# Tuning a nanobody against a GNAT family N-acetyltransferase

The starting design is a 125-residue nanobody that sits, mainly through its CDR3 loop, against a GNAT family N-acetyltransferase from a Gemmatimonadota bacterium.

Target sequence: MTTTIRPSRASDREELVRMVTTLWPDATENDVEKMLALPPAEGIVLVAERGDGTLGGFAEIGTRKYAEGCDTSPVAYLEGIWTASDLRRIGIASDLVREAEAWARFSGLTEFASDSQIDNHGSEAFHIAAGFEEAERSICWRRAVPPQPS

Starting nanobody: DVQLVESGGGSVQAGGSLRLSCAASGKIVDSFIMGWFRQAPGKEREGVAAGKRSTGRTYYADSVKGRFTVSLDNAENTVYLQMNSLKPEDTALYYCAAFRNFRSFDFEDDKMEYWGQGTQVTVSS

Numbering is sequential along each chain, with no antibody scheme. Binder R100, F102 and R103 meet an acidic patch around target W24, while binder D106, E108 and D109 face the target's basic R64 and K65.

All structures and outcomes here are computed, with none measured in a lab. Each candidate mutates the baseline, the best nanobody so far, and is compared with it.

## 1. F102Q and R103K

Binder F102 rests against target W24, D26, A27 and D31. Binder R103 touches target W24 and E79 and forms a salt bridge with E60. Would F102Q with R103K hurt binding?

Prediction: Yes, badly. No reliable pose emerges. Losing the aromatic ring or arginine's broad charged tip could be responsible.

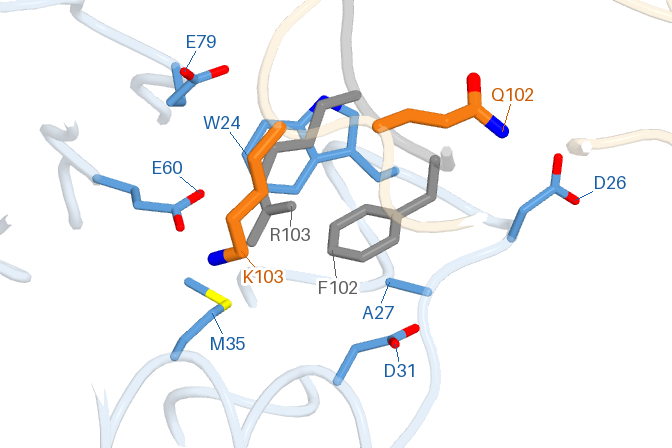
F102Q and R103K overlaid on the baseline pose near target W24, D31 and E60, with old side chains gray, new ones orange and target residues blue. Here and below, any dashes link polar atoms that lie close in one sampled model; a bond that most other predictions lack is treated as absent in the text.

## 2. R57P and F102I

Binder R57, in CDR2, hydrogen-bonds to target S138, and binder F102 covers the target's W24 patch. True or false: R57P with F102I weakens binding.

Prediction: True, by a wide margin. The nanobody's placement becomes uncertain. Proline cannot donate that hydrogen bond and isoleucine lacks a flat ring, so either may matter.

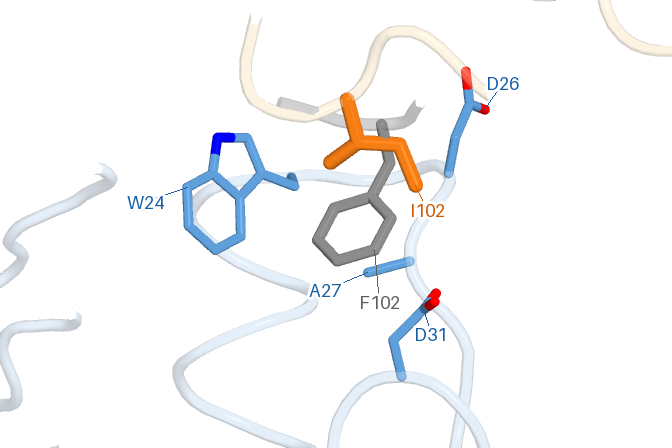
F102I beside target W24, D26, A27 and D31.

## 3. R103H and E108W

Binder R103 pairs with target E60. Binder E108 lies against target R64 and K65, hydrogen-bonding to the backbone of K65 and Y66. Frankly, is R103H with E108W bad news?

Prediction: Yes, binding suffers greatly. There is no dependable pose, perhaps because both mutations remove charges that complement the target.

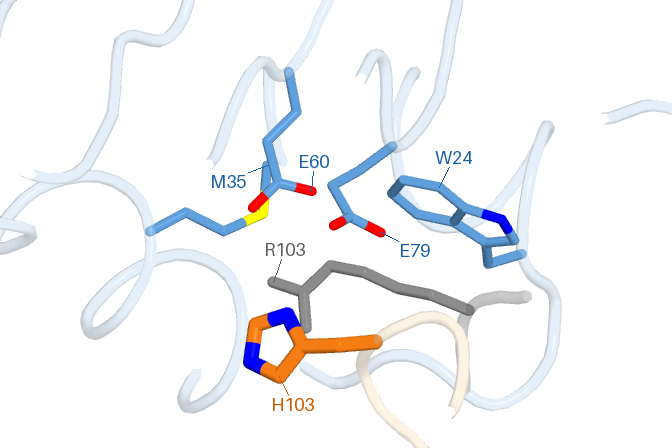
R103H overlaid on the baseline pose near target W24, E60 and E79.

## 4. F105D

Binder F105 hydrogen-bonds to target R64 through its backbone. What's the call on F105D: keep, cut or indifferent?

Prediction: Cut; binding worsens. The pose is unresolved, and a backbone contact alone doesn't explain why.

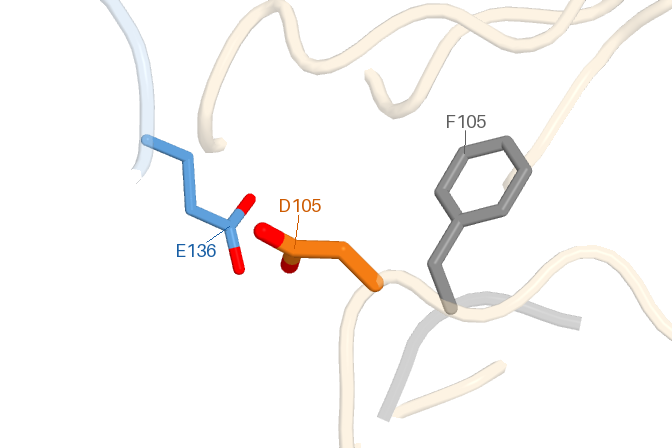
F105D overlaid on the baseline pose near target E136.

## 5. F105Y and D106E

Binder F105 bonds to target R64. Binder D106 forms a salt bridge with that arginine but sits near the negative target E79. Is the F105Y and D106E variant worse at binding?

Prediction: Yes, worse. Binder Y105 meets target R64 and E79, but binder E106 only grazes that arginine. Hydrogen bonds appear to target W24, D26 and R64, while binder S104 loses its own. The larger side chains may shift the loop unfavorably.

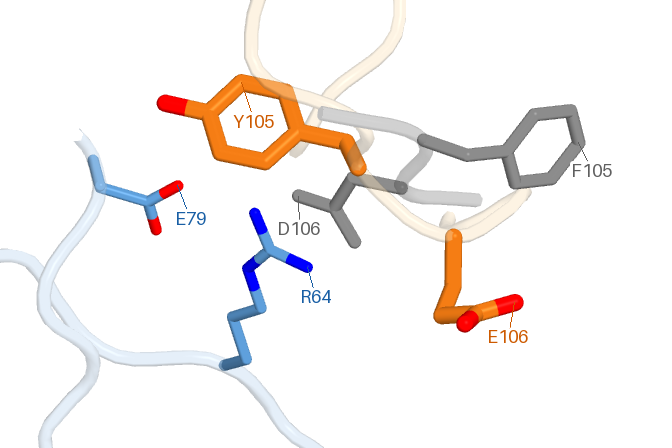
F105Y and D106E beside target R64 and E79.

## 6. R100S

Binder R100 hydrogen-bonds to the backbone of target D26 and pairs with target D31. Would R100S hurt binding?

Prediction: Yes, severely. No convincing pose remains. Serine probably lacks the reach and charge to hold this acidic patch.

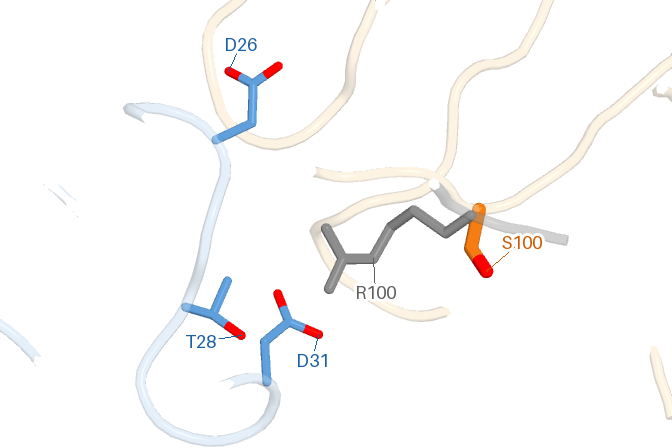
R100S beside target D26, T28 and D31.

## 7. S104D and D109Y

Binder S104 hydrogen-bonds to target R64 and D115, and binder D109 pairs with target K65. True or false: with S104D and D109Y, binding falls below the baseline.

Prediction: True, it binds less well. The pose is uncertain. A new negative charge near target D115, or the loss of a salt bridge, could explain it.

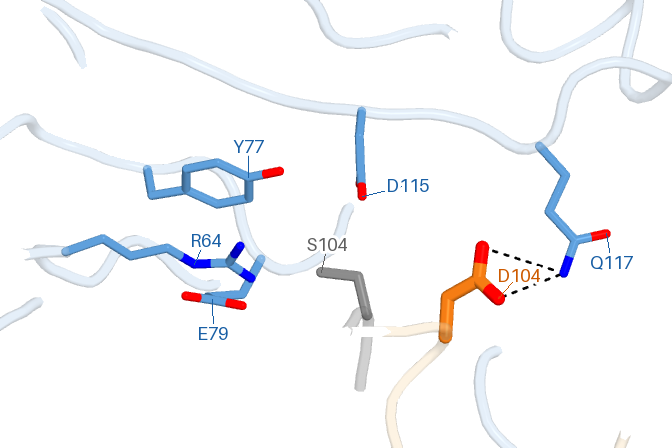
S104D beside target R64, E79 and D115.

## 8. F105I

Binder F105's only steady contact is its backbone bond to target R64. Is F105I bad news for binding?

Prediction: Yes, binding suffers heavily. No trustworthy pose forms. The contacts don't explain this, though the ring may help shape CDR3.

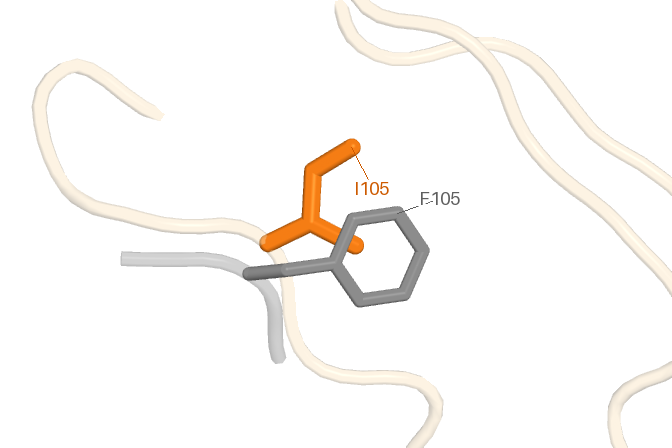
F105I, with no target residue close enough to draw.

## 9. S104G

Binder S104 links target R64 and D115 through hydrogen bonds. Keep, cut or indifferent on S104G?

Prediction: Indifferent; binding is about level, and the baseline stays. Glycine just brushes target W24, while binder R57 gains a salt bridge to target D115 that may offset the lost bonds.

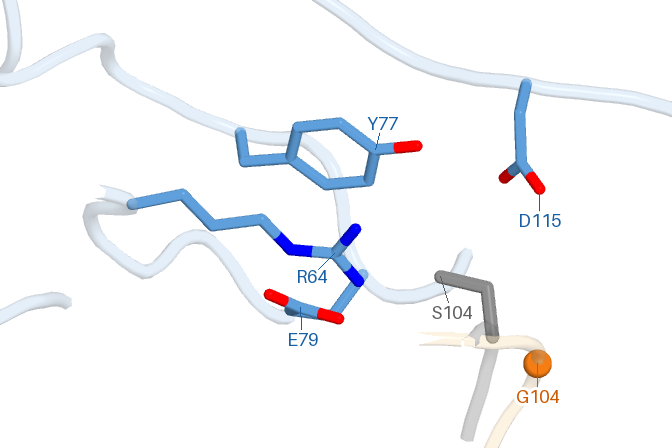
S104G beside target R64, Y77, E79 and D115.

## 10. F102H and S104A

Binder F102 leans on the target's W24 patch, and binder S104 bonds to target R64 and D115. Does F102H with S104A bind worse than the baseline?

Prediction: Yes, far worse. It has no clear pose. Since glycine is tolerated at 104, the polar histidine is the likelier cause, though neither mutation is tested alone.

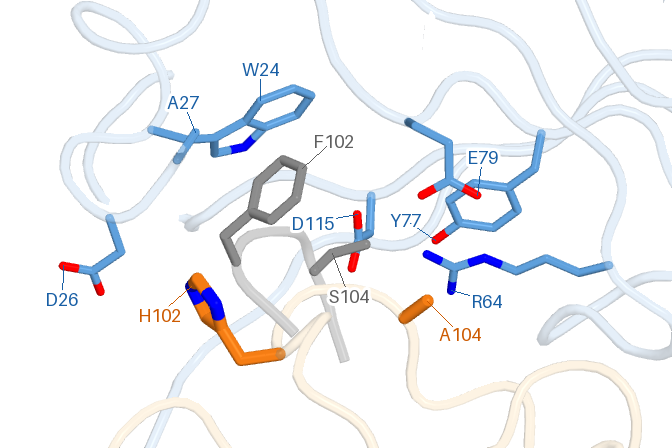
F102H and S104A overlaid on the baseline pose near target W24, R64 and D115.

## 11. F105A and E108D

Binder F105 bonds to target R64, and binder E108 reaches the backbone of target K65 and Y66. Would F105A with E108D hurt binding?

Prediction: Yes, a great deal. Placement is unreliable. The shorter acid may fall short of that backbone, or the loop may need the missing ring.

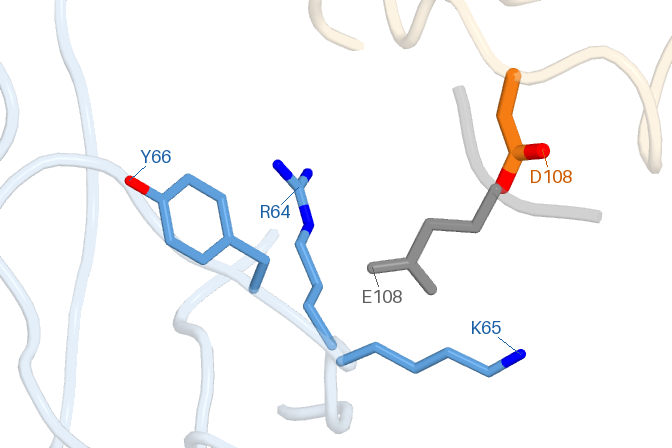
E108D beside target R64, K65 and Y66.

## 12. S104P and D106Y

Binder S104 and D106 engage target R64 by a hydrogen bond and a salt bridge, respectively. True or false: S104P with D106Y weakens binding.

Prediction: True, sharply. No firm pose appears. Proline restricts the backbone and tyrosine adds bulk, and this pair cannot separate their effects.

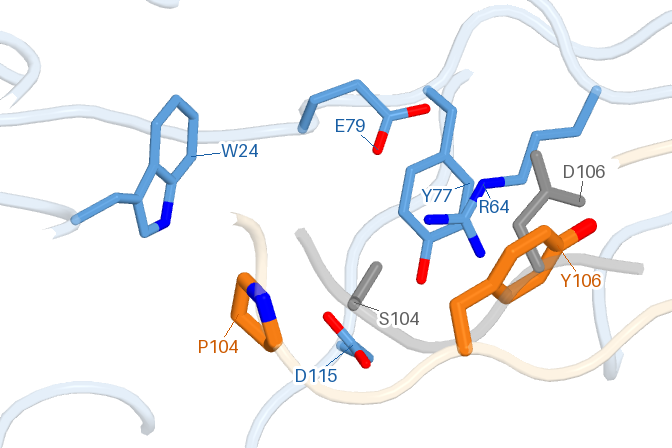
S104P and D106Y beside target W24, R64, Y77 and E79.

## 13. F99L and D106R

Binder F99 makes no lasting target contact, while binder D106 pairs with target R64 close to target E79. Honestly, is F99L with D106R bad news?

Prediction: No, good news: binding rises, and both mutations enter the baseline. Binder R106 still lies against target R64, binder F102 adds contact with target M35, and binder K111 no longer crowds that target arginine with like charge. Removing an acid near target E79 may help, but D106Y also did that, so side-chain shape or the accompanying mutation may matter too.

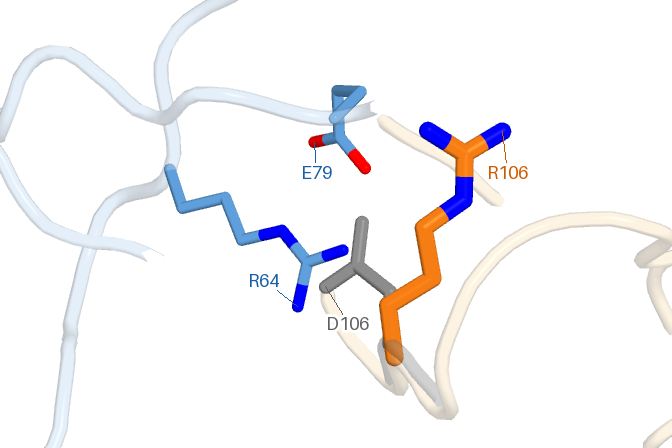
D106R beside target R64 and E79.

## 14. F102L

Binder F102 now touches target W24, D26, A27, D31 and M35. What's the call on F102L: keep, cut or indifferent?

Prediction: Cut; binding worsens. Leucine keeps most of these neighbors and gains a backbone bond to target W24, but loses target M35. Binder R106 pairs with target E79 while nearing the positive target R64. Leucine probably fills the patch less well than phenylalanine.

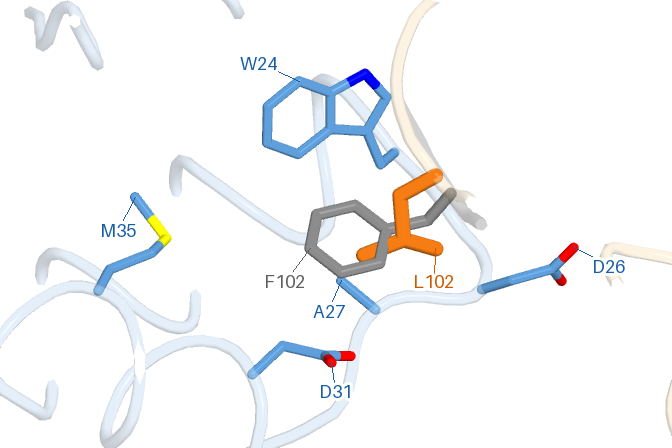
F102L beside target W24, D26, A27, D31 and M35.

## 15. R100Q

Binder R100 holds target D31 and the backbone of target D26. Is the R100Q variant worse at binding?

Prediction: Yes, worse. Glutamine finds no stable partner on the target. Together with R100S, this suggests the position needs both length and positive charge.

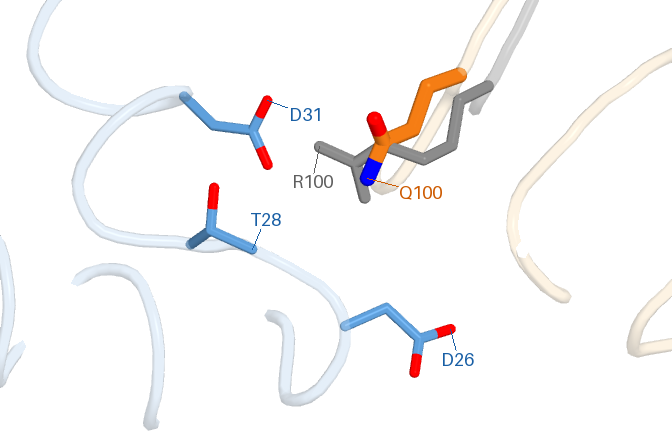
R100Q beside target D26, T28 and D31.

## 16. S104P

Binder S104 still hydrogen-bonds to target R64 and D115. Would S104P hurt binding?

Prediction: No, it should help, and it joins the baseline. Proline nestles against target Y77 and E79 and bonds to target R64 through its backbone. Binder F102 trades contact with target D26 for a backbone bond to target W24. The compact ring may steady the loop, so candidate 12's loss likely reflects D106Y or the different background.

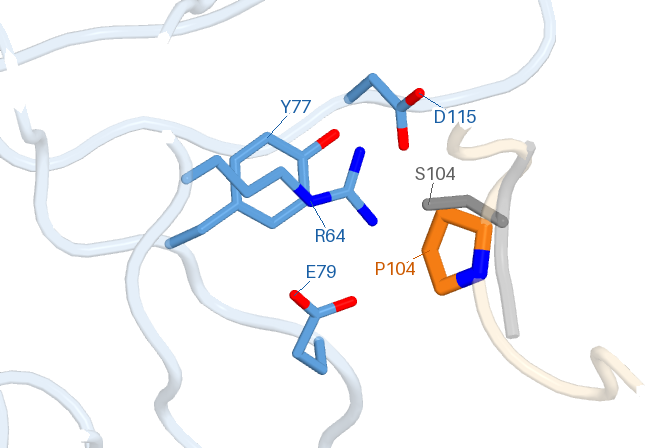
S104P beside target R64, Y77, E79 and D115.

## 17. F102W

Binder F102 bonds to target W24 through its backbone and rests on target W24, A27 and D31. True or false: F102W binds less well than the baseline.

Prediction: True, far less well. No credible pose results. Tryptophan is probably too large for this spot.

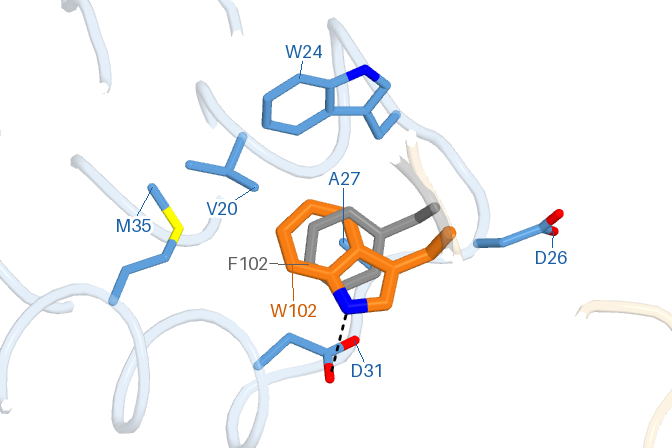
F102W beside target V20, W24, A27, D31 and M35.

## 18. P104L

Binder P104 sits against target Y77 and E79 and bonds to target R64. Is P104L bad news for binding?

Prediction: Yes, binding drops steeply. Leucine instead meets target D115, S116 and Q117. Although binder R57 gains a salt bridge to target D115, hydrogen bonds to target W24 and T63 disappear, and binder R106 loses its packing against target R64 while their like charges sit close. The larger, more flexible residue likely displaces the loop.

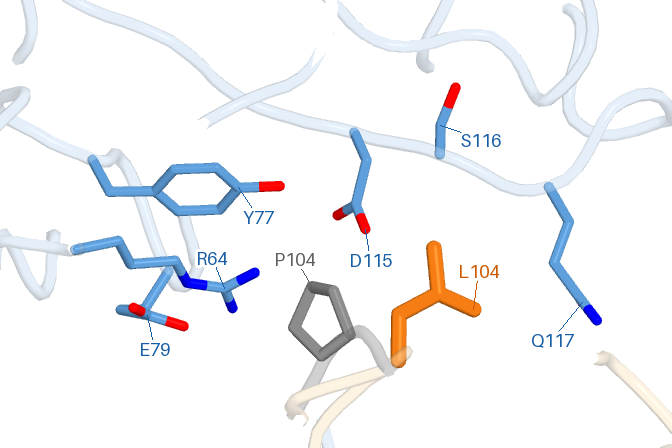
P104L beside target Y77, E79, D115, S116 and Q117.

## What does this target want from a binder?

The best design is candidate 16, carrying F99L, S104P and D106R. It is predicted to bind far better than the start, with moderate confidence in the modelled interface.

Final nanobody: DVQLVESGGGSVQAGGSLRLSCAASGKIVDSFIMGWFRQAPGKEREGVAAGKRSTGRTYYADSVKGRFTVSLDNAENTVYLQMNSLKPEDTALYYCAALRNFRPFRFEDDKMEYWGQGTQVTVSS

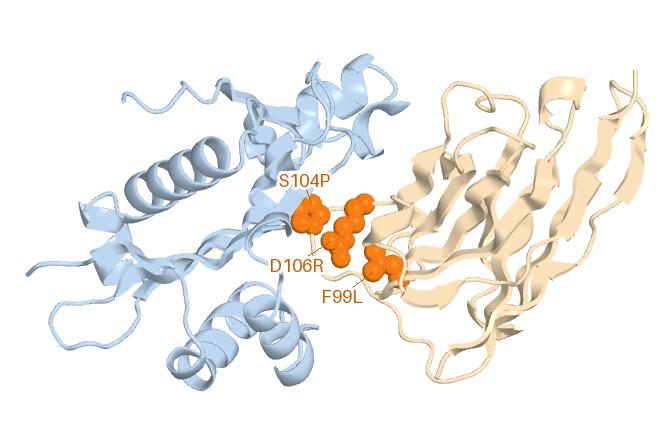
The final complex, with the target pale blue, the binder pale orange and the mutated side chains as orange spheres.

The predictions favor a CDR3 that matches the target's charges and fits closely around target W24. At binder position 100, they favor arginine reaching target D26 and D31. At 102 they favor phenylalanine over both leucine and tryptophan. At 104, proline does best in the final background, lying against target Y77 and E79. Binder F105 is best retained even though its contact runs through the backbone, and binder L99 and R106 are supported only as a pair.

The modelled interface also rests on binder R103 pairing with target E60, and on binder E108 and D109 meeting the target's R64 to Y66 stretch, though these were only changed alongside other mutations. The predictions argue against shortening and neutralizing binder position 100, resizing 102, putting bulky leucine at 104 or removing the ring at 105.